Side-chain swaps in a minibinder against an Archease domain-containing protein

The target was an Archease domain-containing protein.

Target sequence: MGGDTGDGGQGRQPGECGHRAVPHPGDIRIEAWAACREHCLAEAVLAMVECFADVSRVRPTAVDRVRLPEASDDDLLAALLDEVIFRLEEYGRVPVDVEADEADGGLDVRLAVTGLADVEITGAIPTAVAWNTLRIGPDPYGWSCAVRVDA

Starting binder: GEVPARVRRVPGRVAVLQGDTTYYVRLSEEDIERLFGGDPDELELLMNVSSEEELERVLLEVIRR

Folding the sequences together gives this model.
Amino acid sequence: MGGDTGDGGQGRQPGECGHRAVPHPGDIRIEAWAACREHCLAEAVLAMVECFADVSRVRPTAVDRVRLPEASDDDLLAALLDEVIFRLEEYGRVPVDVEADEADGGLDVRLAVTGLADVEITGAIPTAVAWNTLRIGPDPYGWSCAVRVDA
Amino acid sequence: GEVPARVRRVPGRVAVLQGDTTYYVRLSEEDIERLFGGDPDELELLMNVSSEEELERVLLEVIRR
């Protein structure tokens, strides 16, 4: 048996990162977790991308950058996902890897991207973040977030 | 000289895309309304931006024109 069965005395370990998507009619609920805020934000971006694209074998072709000033953690999550959706719609840019760092209470994010034509589309492409349903914050294992995206 | 930037409206902020980088800048709702004039949700501006911290000042100068 692999390490995590999901039930026994093994919960999520401190510092563990990951994400999942929960299907729902008309939208997708994304959950992500990580050791710190910035890694949790990065996991959330990857979770959103994996809802609609398989990027497991895709090499990035460029780096996009997003600079966000200090704001609430919820606002930072929402703005980051909204920027990714904007670039996807306007320029066909799909993140395949994400590095996020704290910068003066805000974020400095680098997105390793590829073109939409270079990925296999596996699901509905997101069109909007449901700002009023999102949250991100500390939990016993590090940080976690939940957000709905319209598709 | 001046470099093209794509500037779009978001609540309580503007997003300034120049090259491959987007900078979010906090402005009051009144200043955002003055910048966009009510119709377009985004603009293209020619801007002299040498640093992130000058961006708010540059945007306010555009508003004052």

All structures and binding effects here were predicted by a model, and experiments might show otherwise.

In step 1, the T21->W variant, set against the starting binder, was predicted to bind far more weakly. T21, in the binder's third strand, had rested against target R65. With tryptophan there, the binder could not be placed reliably. The large ring may not have fitted where this strand paired with the target. The starting binder remained the incumbent, the best design so far.

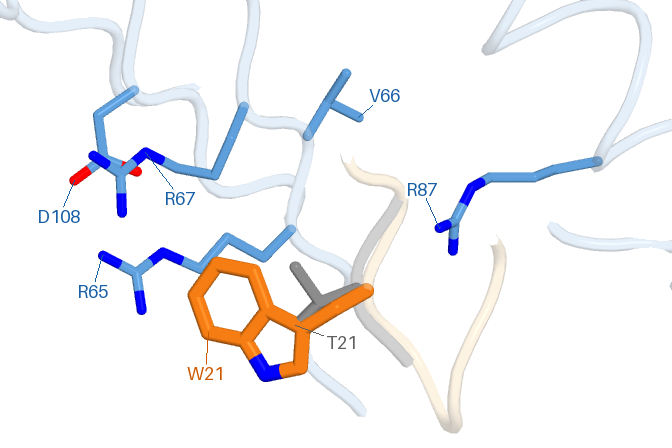
T21->W laid onto the earlier pose near target R65, R67 and R87, with the old side chain gray, the new one orange and target residues blue. Only one of the repeated predictions is pictured each time, with dashes for its possible hydrogen bonds; some don't hold up in repeat predictions, and the text doesn't count them.

In step 2, the complex bearing R6->K/E52->K was predicted to be far looser than the incumbent's. R6, in the binder's first strand, had touched target F86, formed a salt bridge with E90 and hydrogen-bonded to Y91. E52, in the binder's second helix, had paired with target R67. No dependable pose emerged, but shorter reach at position 6 and charge repulsion at 52 were both plausible causes.

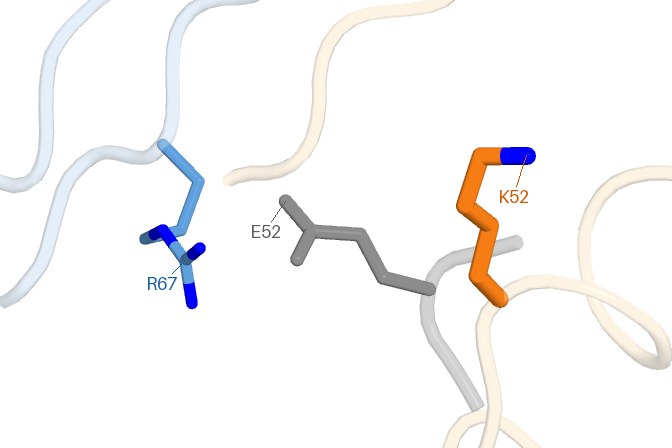
E52->K laid onto the earlier pose beside target R67.

Once R6->Y/E52->Y was made in step 3, the binder was expected to grip more loosely than the incumbent. Neutral tyrosines could not reproduce the salt bridges to target E90 and R67. Whether the rings offered anything in return was unclear, because the modelled arrangement was uncertain.

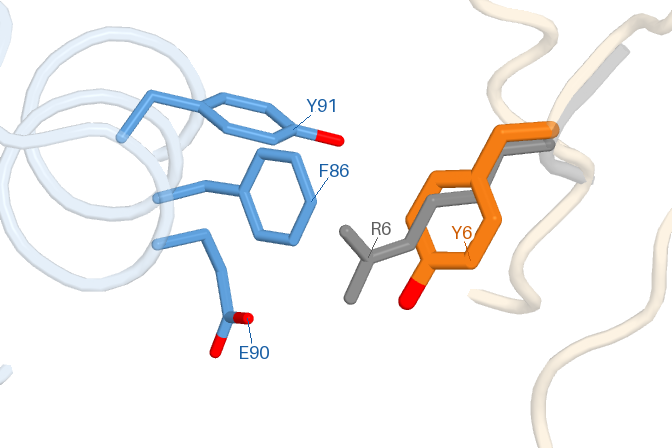
R6->Y with target F86, E90 and Y91.

What T21->E/Y24->D produced in step 4 was far weaker predicted binding. Y24, in the binder's third strand, had lain against target V66, L68 and P69 while hydrogen-bonding to E83. Aspartate would put a small, charged group beside that nonpolar patch and its acidic neighbour. This was a possible cause, although the pose was unresolved and neither swap was isolated.

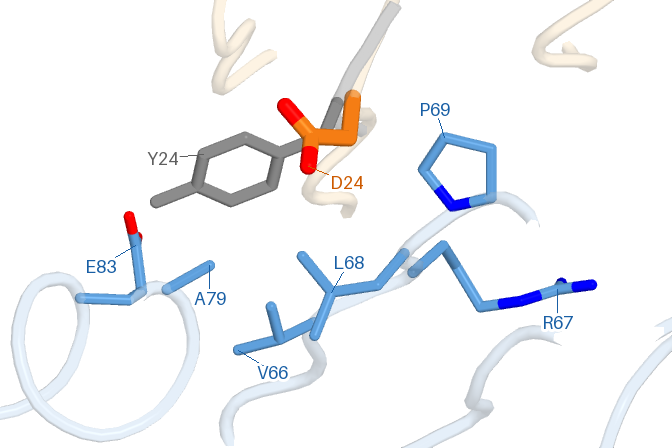
Y24->D laid onto the earlier pose among target V66, L68, P69 and E83.

Swapping in D20->G at step 5 left a weaker predicted binder. D20, in the loop before the binder's third strand, had made backbone hydrogen bonds with target R65 and R87. The variant's contacts could not be established, but glycine's flexibility may have made that backbone geometry harder to hold.

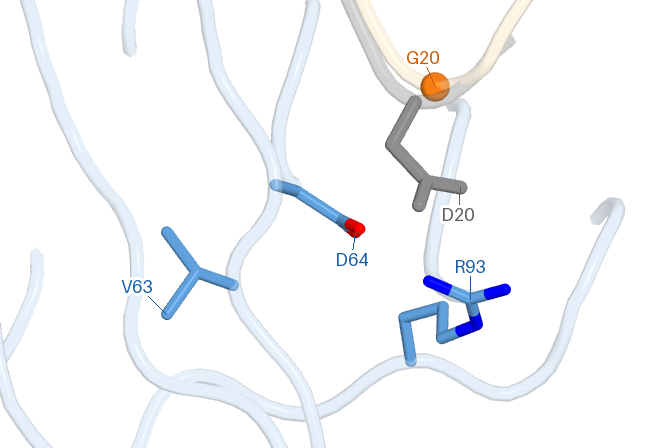
D20->G near target V63, D64 and R93.

The bottom line on R13->F, step 6, was greatly improved predicted binding. R13, in the binder's second strand, had only grazed target A71, D75, A79 and W131. Phenylalanine settled against target P69, A71, D75 and A79, suggesting that this proline- and alanine-lined surface suited a nonpolar ring better than a flexible, charged chain. Binder R8 also gained a salt bridge to target D82, and binder Y24 reached target A79. This variant became the incumbent.

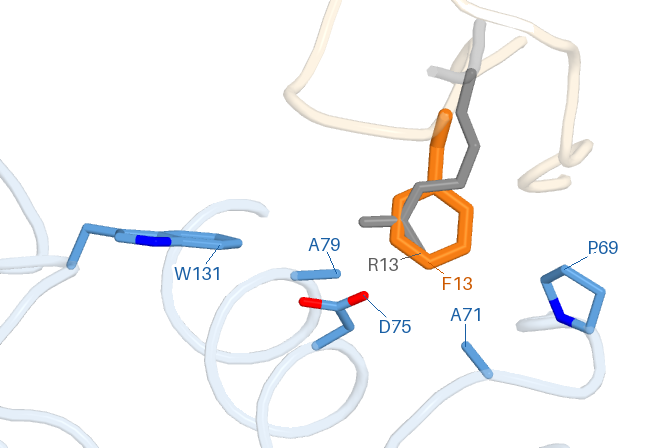
R13->F with target P69, A71, D75, A79 and W131.

In step 7, the T22->D variant, set against the new incumbent, was a far weaker predicted binder. T22, in the binder's third strand, had paired its backbone with target R65 and R67 and hydrogen-bonded to E83 and R87. Aspartate traded all this for a salt bridge to target R87, and the binder shifted. The new charge pair apparently could not repay the lost strand pairing, and target E83 may have repelled the acid.

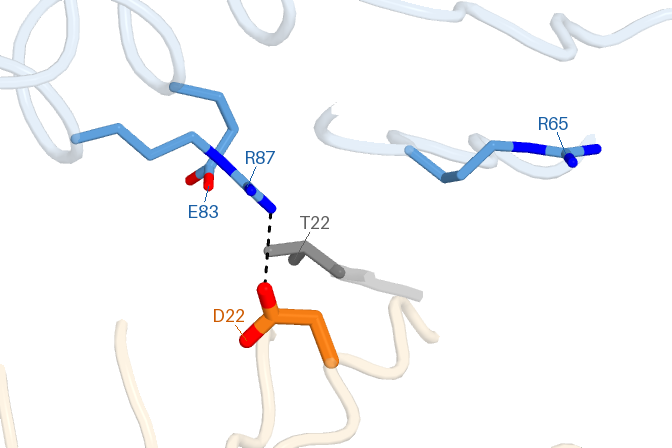
T22->D with target R65, E83 and R87.

In step 8, the complex bearing F13->L/L17->R/D20->G was modelled as far looser. Binder L13 kept target P69 and A71 but no longer reached D75 or A79. Binder position 17, in the second strand, moved from target Y91 to F86, and binder positions 20 and 22 lost their backbone bonds to target R65. Reduced packing and frayed pairing could both have contributed.

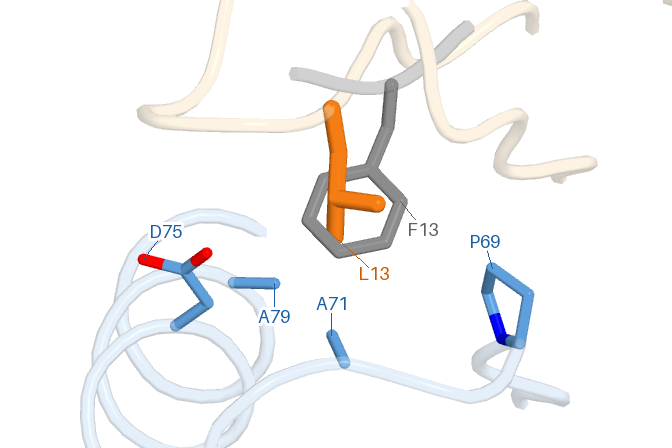
F13->L with target P69, A71, D75 and A79.

Once D20->G/T21->R was made in step 9, the predicted grip was far looser than the incumbent's. Binder G20 kept the backbone bond to target R87 but lost the one to R65. Binder R21 still lay against target R65, now setting positive charge beside positive charge, which probably added to the cost of the glycine.

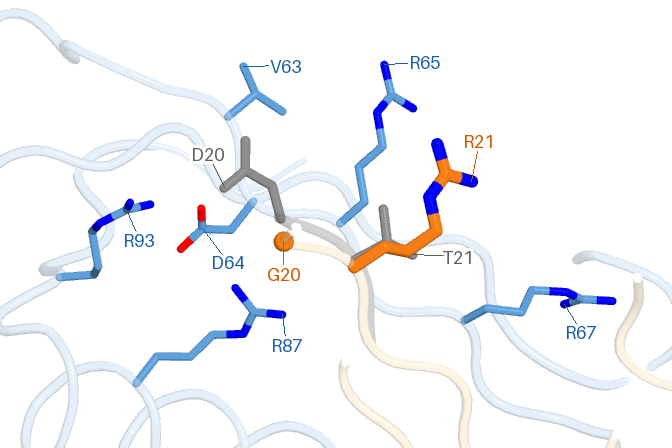
D20->G/T21->R near target D64, R65, R67 and R87.

What D20->E/T22->Q produced in step 10 was much weaker computed binding. Both swaps lengthened side chains where the binder's backbone had bonded to target R65. The model gave no trustworthy placement, so crowding in this closely paired stretch remained only a guess.

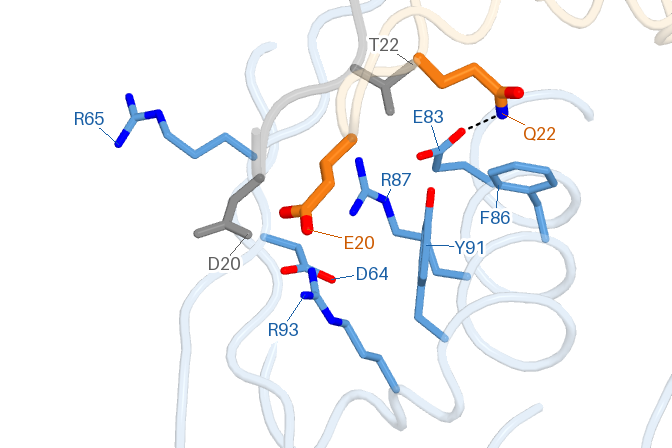
D20->E/T22->Q near target D64, R65, E83 and R87.

Swapping in R8->M/E52->I at step 11 left a stronger predicted binder. M8, in the binder's first strand, kept contact with target F86 but gave up salt bridges to D82 and E83. Binder I52 lost the salt bridge to target R67, yet lay against R67, L68 and P69. That broader nonpolar contact may have outweighed the lost charge pairs and a new approach of binder E53 to the similarly acidic target D104. Neither swap was tested alone, and both were carried forward.

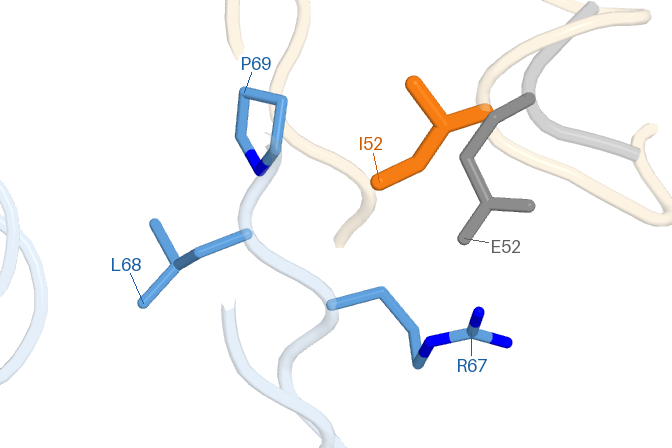
E52->I with target R67, L68 and P69.

In step 12, the complex bearing P11->Y/T22->W was predicted to be far looser than the updated incumbent's. P11, in the loop between the binder's first and second strands, had leaned on target W131. The variant found no convincing orientation. Tyrosine may have altered the loop, while tryptophan lacked the small hydroxyl group that had suited binder T22 to target E83 and R87.

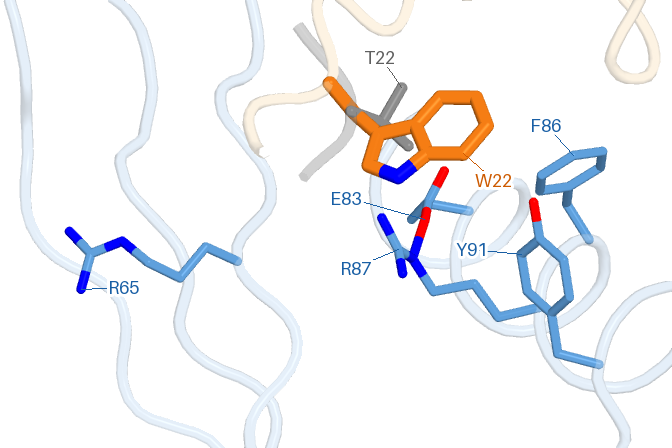
T22->W near target R65, E83, F86 and R87.

Once P11->V/T21->E/Y24->W was made in step 13, the binder was expected to hold the target far more loosely. The swaps changed residues that had touched target W131, R65 and the V66 and L68 patch, respectively. Tryptophan stayed aromatic but lacked tyrosine's hydroxyl, a natural partner for target E83. Without a reliable structure, the loss could not be apportioned.

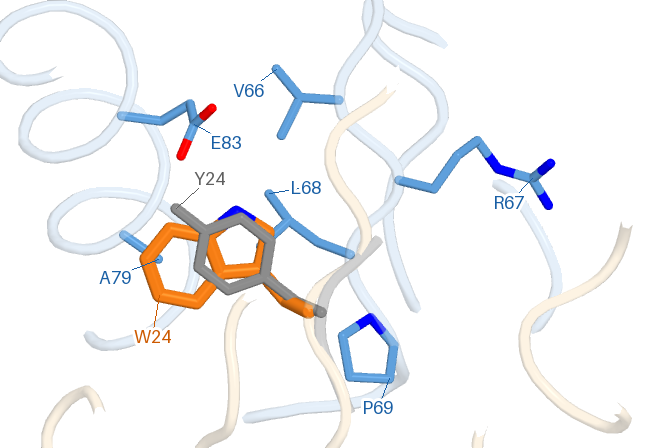
Y24->W laid onto the earlier pose among target V66, L68, A79 and E83.

What T21->D/T22->V produced in step 14 was far weaker predicted binding. Binder D21 still touched target R65 but formed no salt bridge. Binder V22 preserved its backbone pairing and met target V66, but lost the hydrogen bonds to E83 and R87. Valine resembles threonine in shape, so the missing hydroxyl was a reasonable suspect. However, binder D20, L17 and I52 also lost contacts, with target R65, Y91 and L68 respectively.

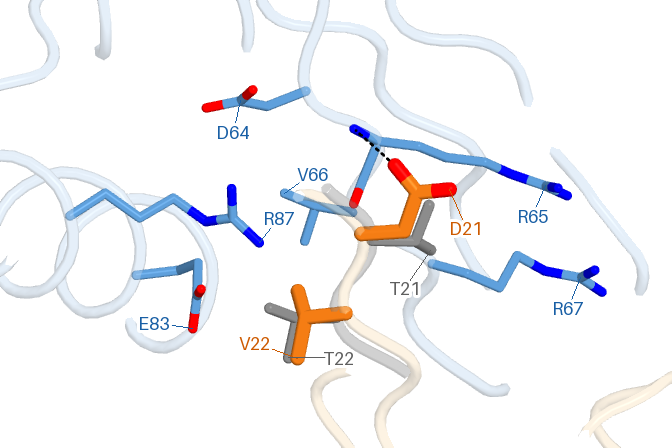
T21->D/T22->V with target R65, V66, E83 and R87.

Swapping in P11->V alone at step 15 left a far weaker predicted binder. Proline had contacted target W131, whereas the valine variant could not be positioned with confidence. Since both residues are small and nonpolar, proline's ring and its restraint on the loop probably mattered more than hydrophobicity.

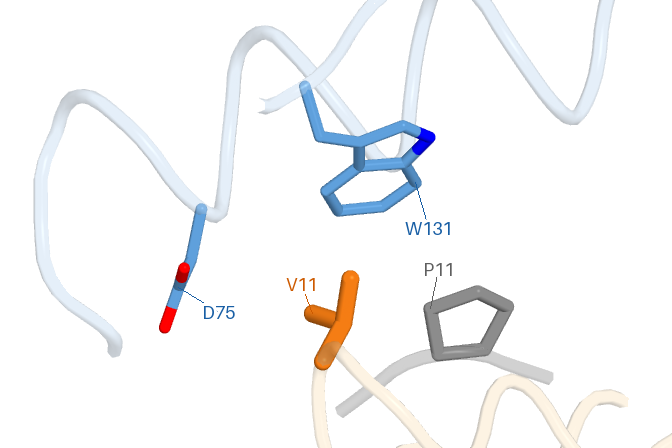
P11->V near target D75 and W131.

The bottom line on D20->G/T21->E, step 16, was much poorer predicted binding. Binder G20 retained the backbone bond to target R65 but lost that to R87, while binder E21 gained a salt bridge to target R67. These contacts did not explain so large a drop, although glycine had already been unfavorable on its own.

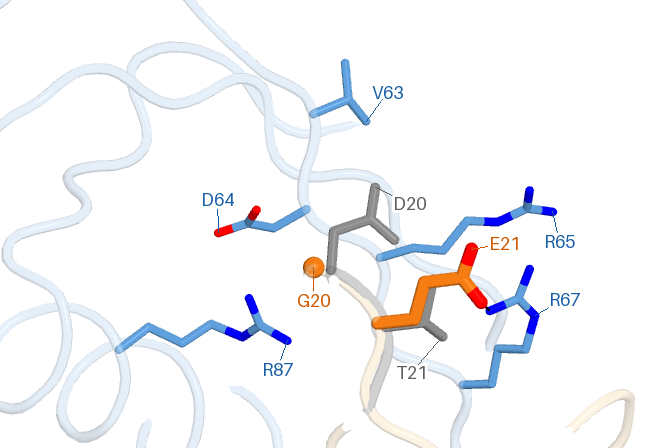
D20->G/T21->E near target D64, R65, R67 and R87.

In step 17, the M8->R/R26->K/L55->A variant, set against the incumbent, was a stronger predicted binder. Restored binder R8 regained its salt bridge to target E83. In the loop after the binder's third strand, R26 had touched target A71 and paired with D75; lysine instead met target P69 and hydrogen-bonded to the backbone of E70. Position 55, in the binder's second helix, made no lasting target contact either way. No single swap could be credited, and all three entered the incumbent.

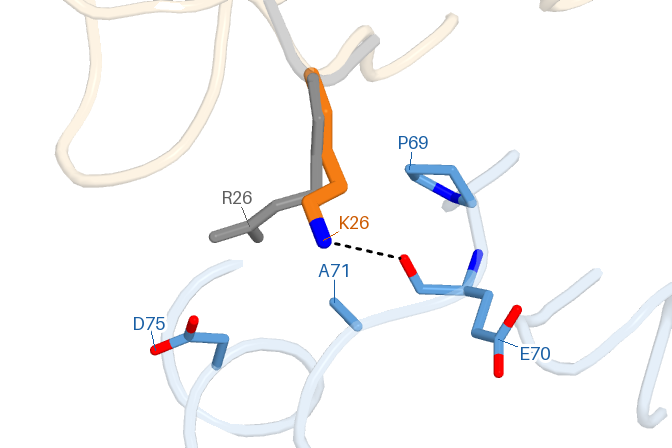
R26->K with target P69, E70, A71 and D75.

In step 18, the complex bearing R6->I/R8->E/T21->Q was computed to be far looser. The binder adopted a different pose, in which its I6 and Q21 had no stable partners and its E8 paired with target R65. Removing both arginines and adding an acid probably spoiled the charge match with the target helix carrying E83 and E90.

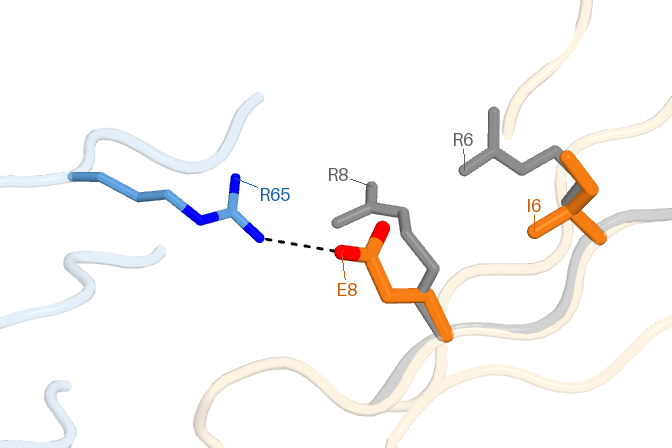
R6->I/R8->E with target R65, the old binder laid onto the new pose.

Once R8->V was made in step 19, the binder was predicted to grip about as tightly as the incumbent, which was kept. Valine lost both the salt bridge to target E83 and the contact with F86. The contacts did not account for the unchanged outcome, which suggested that this salt bridge had little net value.

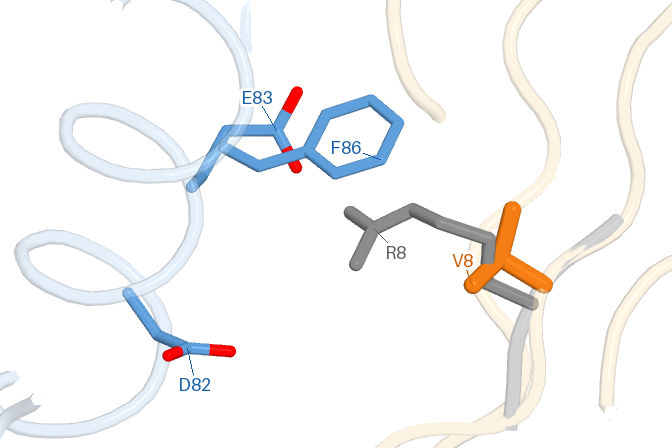
R8->V near target D82, E83 and F86.

The best design overall was that of step 17, carrying R13->F/R26->K/E52->I/L55->A. It had a confidently modelled interface and was predicted to bind far better than the start.

Final binder: GEVPARVRRVPGFVAVLQGDTTYYVKLSEEDIERLFGGDPDELELLMNVSSIEEAERVLLEVIRR

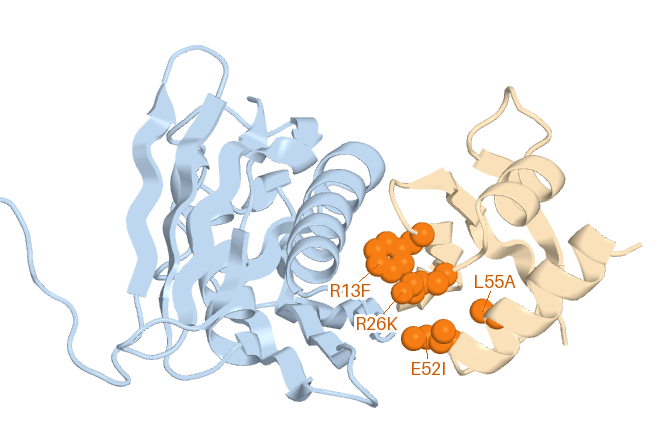
The whole final complex, with the target pale blue, the binder pale orange and the side chains that differ from the start as orange spheres.

Overall, the predictions favored a binder whose third strand and preceding loop paired with the backbone of target R65 and R67. That stretch did best with aspartate at 20, compact threonine at 21, a threonine hydroxyl at 22 for target E83 and R87, and tyrosine at 24 to cover target V66 and L68 while bonding to E83. Every variant that altered these positions fared worse, though most carried several swaps.

Around that strand, the predictions favored phenylalanine at binder position 13 against target P69, A71 and A79, and proline at binder position 11 against target W131, each supported by a single swap. Support for nonpolar I52, for K26, and for R6 opposite target E90 came only from combined swaps, while binder position 8 tolerated valine. The predictions argued against glycine at 20, bulk or charge at 21 and 22, stripping the positive charge that faced the acidic target helix, and trading backbone pairing for a salt bridge.